The target is a RICIN domain-containing protein from Micromonospora: MGSEKPDGVRPTADVPPDAGAPHSPEPDLSTGTVSPAPPKPGDRIVGVASNRCLDIKDLGAPGSPRLLIRDCLASRDRNQLWTLGSDQSIRLAGRCMDVANASSDDGAVVQLTDCNGTPAQKFRLNEERQLVNVSSGKCLDVVDGRTENGAPVQQWTCDDTTDNQKWVLR

The starting antibody Fv, with heavy (HC) and light (LC) chains each numbered sequentially: VH: EVQLVESGGGLVQPGGSLRLSCAASGFTYSNLRAHWVRQAPGKGLEWVAYIFSDSGNTYYADSVKGRFTISADTSKNTAYLQMNSLRAEDTAVYYCARGYFEGGRIYRGLAYWGQGTLVTVSS VL: DIQMTQSPSSLSASVGDRVTITCRASQSIRKDLAWYQQKPGKAPKLLIYSASKLQSGVPSRFSGSRSGTDFTLTISSLQPEDFATYYCQQYYALYIYTFGQGTKVEIK

Every structure and binding outcome here comes from computation, not from experiment.

The first variant changes LC D to G at position 32, Y to T at 92 and Y to T at 95. LC D32 forms a salt bridge with target K166, while LC Y92 and Y95 rest against target R129 and N51, respectively. The variant is predicted to bind far more weakly and cannot be placed reliably. Losing a charge pair and two rings may remove too much support.

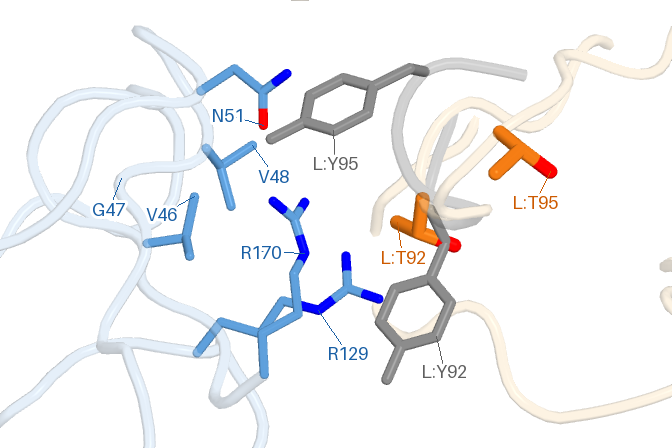
LC Y to T at 92 and 95, overlaid on the earlier pose near target N51 and R129, with old side chains gray, new ones orange and target residues blue. Throughout, dashed lines are the polar contacts of just the one model drawn; only those that persist from model to model count as bonds in the text.

Next, HC S to G at position 55 joins LC L to I at 94 and Y to F at 95. HC S55 grazes target S50 to R52, LC L94 nestles against target V48, R129 and V168, and LC Y95 meets target N51. This combination comes out behind in the prediction. Its pose is uncertain, so contacts cannot explain why.

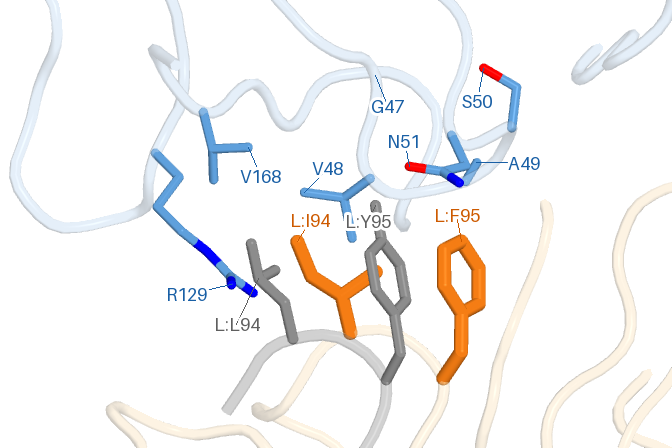
LC L to I at 94 and Y to F at 95, with target V48, N51, R129 and V168.

In the LC framework, Y to I at position 49 replaces a ring lying against target T161. The calculation favors it, and it becomes the template, the design that subsequent variants build on. LC I49 makes no steady contact, but the binder shifts: HC R33 gains a salt bridge to target D163, and HC Y107 reaches target T162. Removing the ring may let the HC loops settle better.

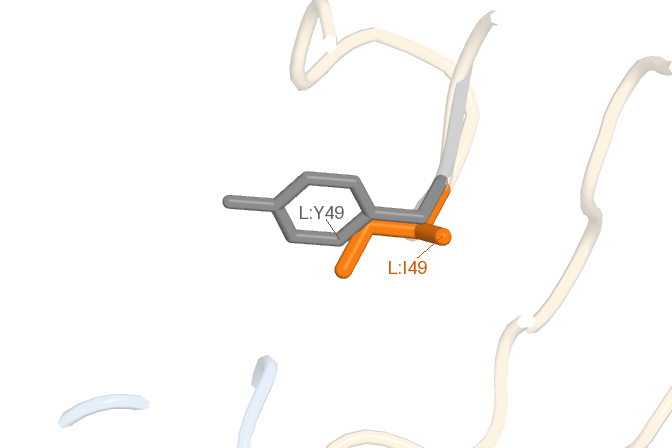
LC Y to I at 49, with the old binder overlaid on the new pose and no target residue near enough to draw.

HC F to R at position 101 comes with LC Y to D at 95. HC F101, in CDR-H3, leans on target D144 and G145, while LC Y95 now lacks a steady partner. The pair is predicted to bind more tightly, and both enter the template. In a shifted pose, HC R101 hydrogen-bonds to the backbone of target D144, and LC D95 stays unengaged. Arginine plausibly suits this acidic loop, though neither substitution is tested alone.

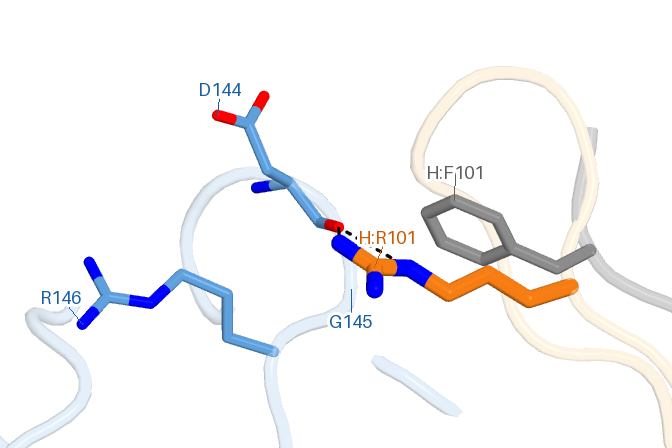
HC F to R at 101, beside target D144, G145 and R146.

Another variant combines HC L to Y at position 32, HC I to V at 106 and LC K to Y at 53. HC L32 has no steady contact, HC I106 sits against target A49, G145 and D163, and LC K53 brushes target T161. The set comes out ahead in the prediction and is carried into the template. Neither tyrosine engages steadily, while HC V106 keeps that packing and extends it to target N164. A smaller side chain may fit better, but the credit cannot be divided.

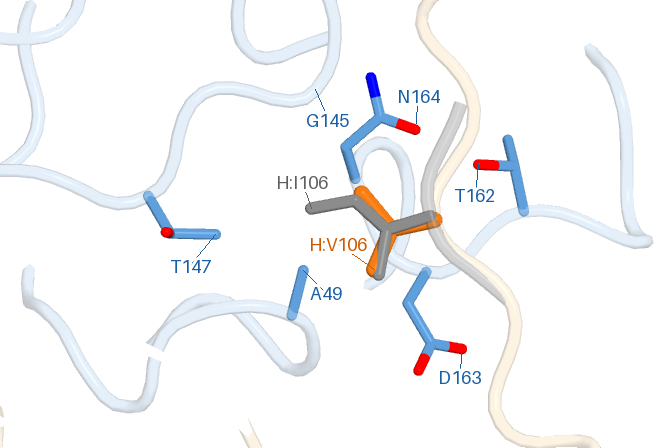
HC I to V at 106, among target A49, G145, D163 and N164.

HC N to S at position 57 shortens a CDR-H2 residue touching target N51. This is expected to hurt greatly. Serine loses the contact, the pose moves, and the salt bridge from HC R33 to target D163 breaks. Asparagine's reach probably helps hold the binder in register.

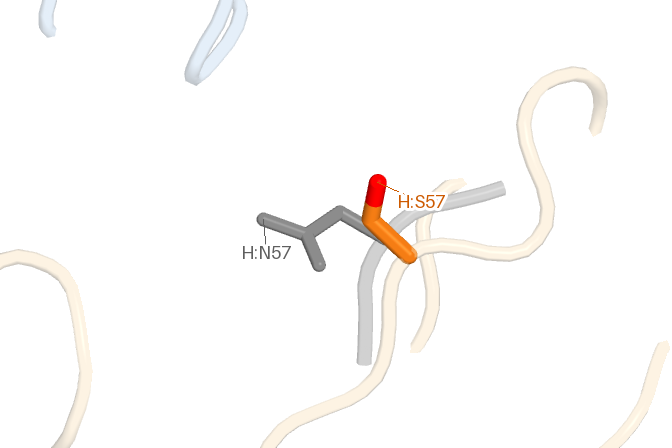
HC N to S at 57, with the old binder overlaid on the new pose and no target residue within drawing range.

HC G to T at position 104 adds a side chain where the backbone hydrogen-bonds to target G145 and N164. Predicted binding is about the same, so the template stays. Threonine gives up those bonds and packs against target D144, perhaps an even trade.

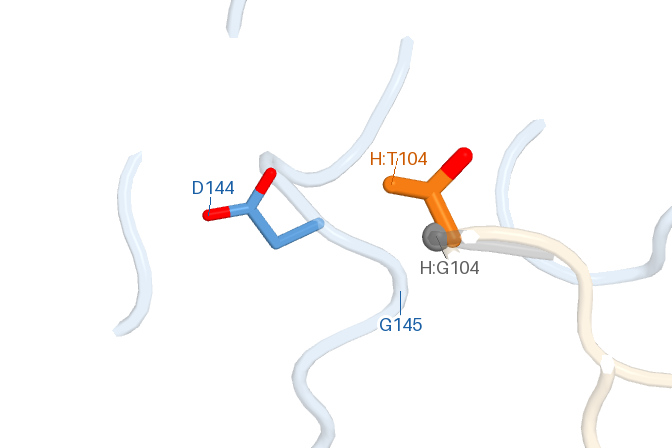
HC G to T at 104, next to target D144 and G145.

Consider HC R to V at position 108. The arginine pairs with target D163 but also lies near the positive target residues R129 and K166. The calculation strongly disfavors valine. It still touches target D163, but the salt bridge is gone and the pose shifts, suggesting that the attraction outweighs the nearby repulsion.

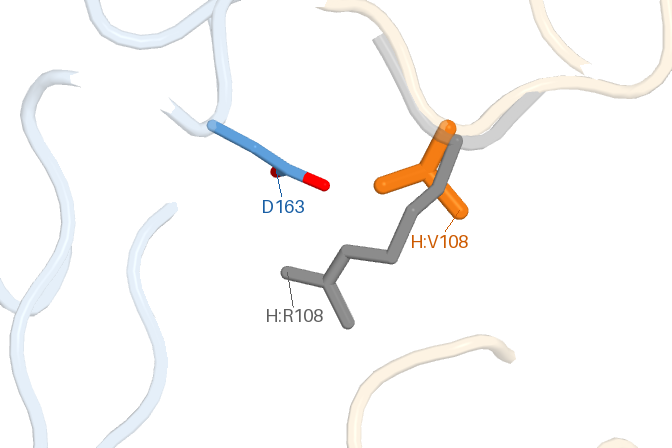
HC R to V at 108 beside target D163, with the old binder overlaid on the new pose.

HC R to P at position 101 is paired with HC G to E at 104. In the template, HC R101 hydrogen-bonds to target T147, and HC G104 to target G145 and N164. Predicted binding is far weaker, with no dependable pose. Proline may distort the loop, and glutamate may be repelled by target D144.

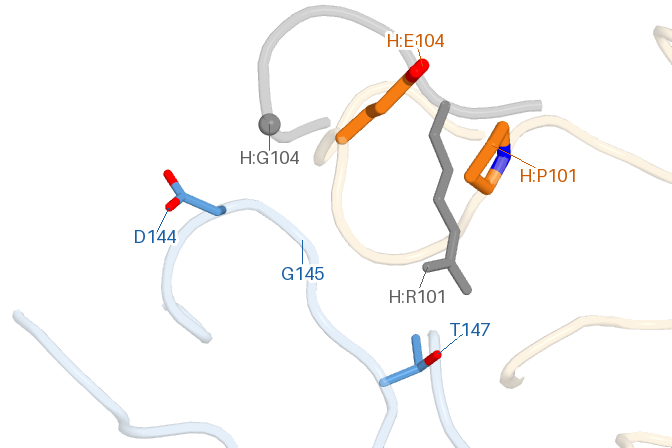
HC R to P at 101 and G to E at 104, overlaid on the earlier pose near target D144, G145 and T147.

HC S to D at position 55 alters a residue that now bonds to the backbone of target S50 and touches target N51 and R52. The prediction hardly moves, and the template keeps serine. Aspartate hydrogen-bonds to target N51, apparently exchanging one polar contact for another.

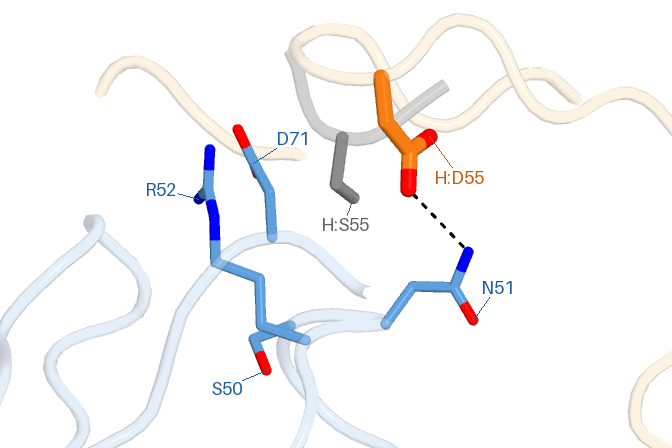
HC S to D at 55, with target S50, N51, R52 and D71.

Now take HC F to M at position 52, D to G at 54 and V to I at 106. HC F52 covers target A49 to N51, HC D54 pairs with target R52, and HC V106 contacts target A49, G145, D163 and N164. The variant falls far behind in the prediction. Methionine loses target A49, glycine the salt bridge, and isoleucine target N164; any of these could contribute.

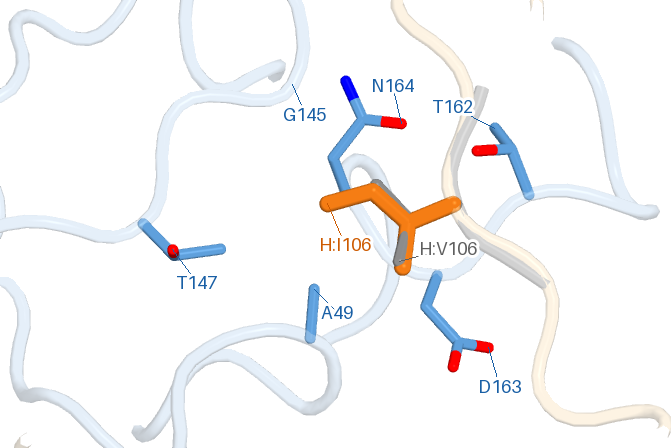
HC V to I at 106 near target A49, G145, D163 and N164, with the old binder overlaid on the new pose.

HC R to E at position 33 accompanies LC S to R at 50. HC R33 bonds to target D163 and the backbone of target V48, while LC S50 skims target T161. Together they are expected to hurt badly. No reliable pose emerges, but placing an acid opposite target D163 is a plausible cause.

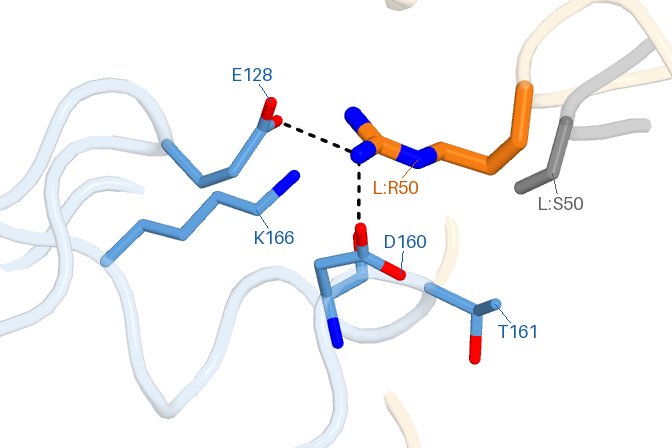
LC S to R at 50, with target E128, D160, T161 and K166.

The next variant has HC S to P at position 55 and Y to L at 107. The serine bonds to target S50, and the tyrosine lies along target T161 and T162. It is predicted to bind more weakly. In the shifted pose, leucine retains both neighbors, while proline loses the hydrogen bond, making it the likelier cause.

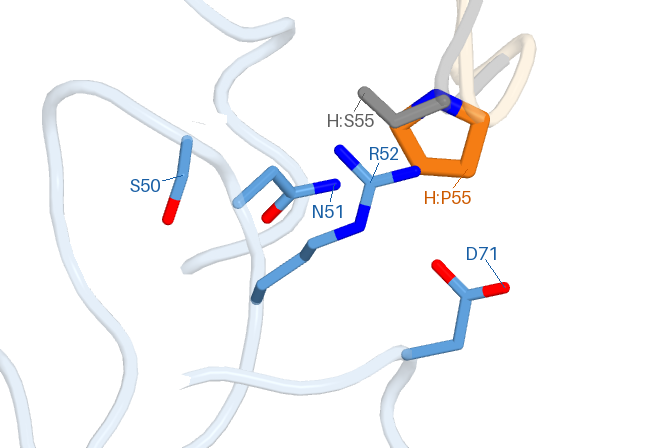
HC S to P at 55 near target S50, N51 and R52, with the old binder overlaid on the new pose.

HC F to E at position 52 and LC Y to H at 92 replace rings touching target A49 to N51 and target R129, respectively. The pair is heavily disfavored by the calculation. The pose shifts, with histidine still holding target R129 and glutamate bonding to target N51 but leaving target A49 and S50. A polar bond probably cannot replace the phenyl ring's broad packing.

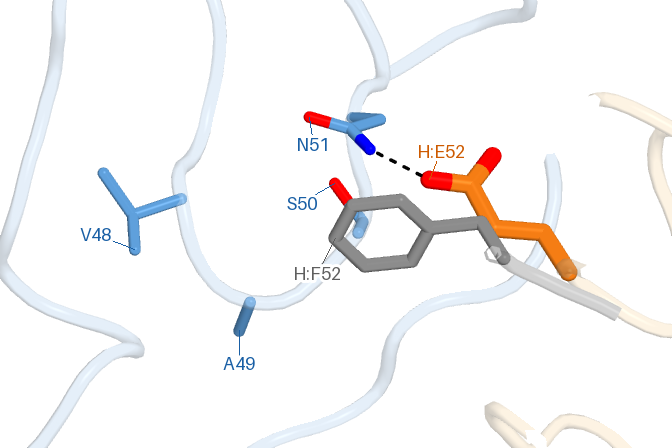
HC F to E at 52, facing target V48, A49, S50 and N51.

HC R to H at position 105 is tried with HC V to I at 106. The arginine pairs with target D159 and touches target T162; the valine's neighbors include target N164. This variant comes out behind in the prediction. Histidine keeps only target T162, and isoleucine again misses target N164. Being shorter and mostly neutral, histidine is probably a poor partner for the aspartate.

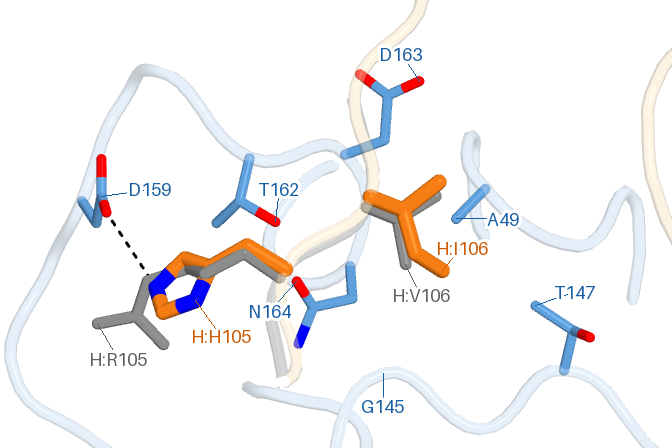
HC R to H at 105 and V to I at 106, with target D159, T162, D163 and N164.

HC F to M at position 52 and V to I at 106 return, with HC D54 intact. Both original residues touch target A49, among others. Much weaker binding is predicted. Methionine contacts only target S50, and isoleucine lacks target N164. Since isoleucine also appears in earlier templates, the missing ring is the stronger suspect.

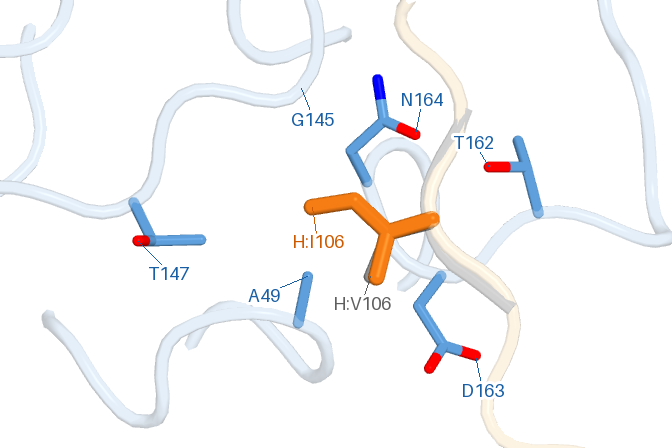
HC V to I at 106, surrounded by target A49, G145, D163 and N164.

LC S to T at position 50 adds a methyl group to a residue grazing target T161. The calculation shows little preference, and the template stands. Threonine packs against target T161 as the pose shifts, but the contact seems to add little.

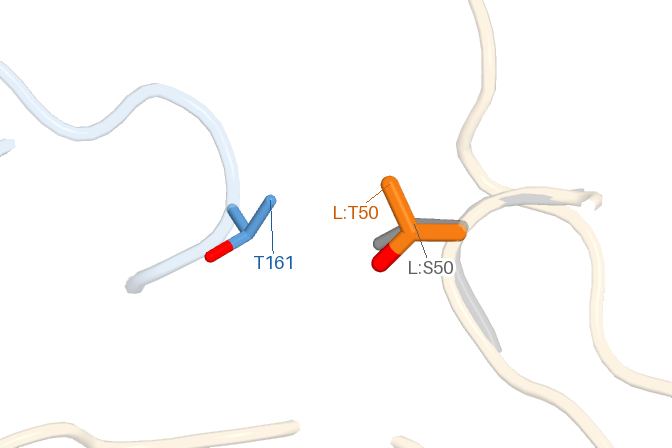
LC S to T at 50 beside target T161, with the old binder overlaid on the new pose.

The best design overall is this template, carrying HC Y32, R101 and V106 with LC I49, Y53 and D95. Its interface is confidently modelled, and it is predicted to bind far more tightly than the start: VH: EVQLVESGGGLVQPGGSLRLSCAASGFTYSNYRAHWVRQAPGKGLEWVAYIFSDSGNTYYADSVKGRFTISADTSKNTAYLQMNSLRAEDTAVYYCARGYREGGRVYRGLAYWGQGTLVTVSS VL: DIQMTQSPSSLSASVGDRVTITCRASQSIRKDLAWYQQKPGKAPKLLIISASYLQSGVPSRFSGSRSGTDFTLTISSLQPEDFATYYCQQYYALDIYTFGQGTKVEIK

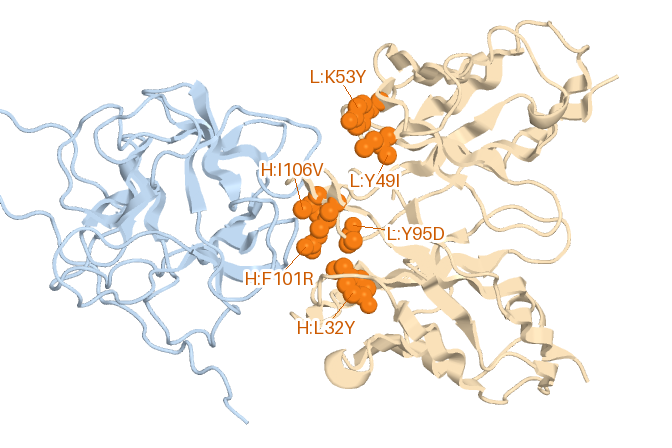
The final complex, with the target pale blue, the binder pale orange and side chains that differ from the start as orange spheres.

For this target, the predictions favor arginines facing its acidic loop: HC R33 and R108 at target D163, and HC R105 at target D159. Nearby, they favor a compact HC V106 and a hydrogen-bonding HC R101, though both arrive alongside other substitutions. Along target A49 to R52, the preferred arrangement is an aromatic HC F52, asparagine at HC 57 and a small hydrogen-bonding residue at HC 55, with HC D54 supplying a salt bridge. In the favored model, LC Y92 and L94 pack around target R129, while LC R30 and K31 meet target E127, E128 and D160. Isoleucine is preferred to tyrosine at LC 49.

The predictions tolerate threonine at HC 104 or LC 50 and aspartate at HC 55. They disfavor shortening HC N57, and they disfavor variants that remove the HC interface arginines, replace the HC F52 ring or put proline at HC 55 or 101.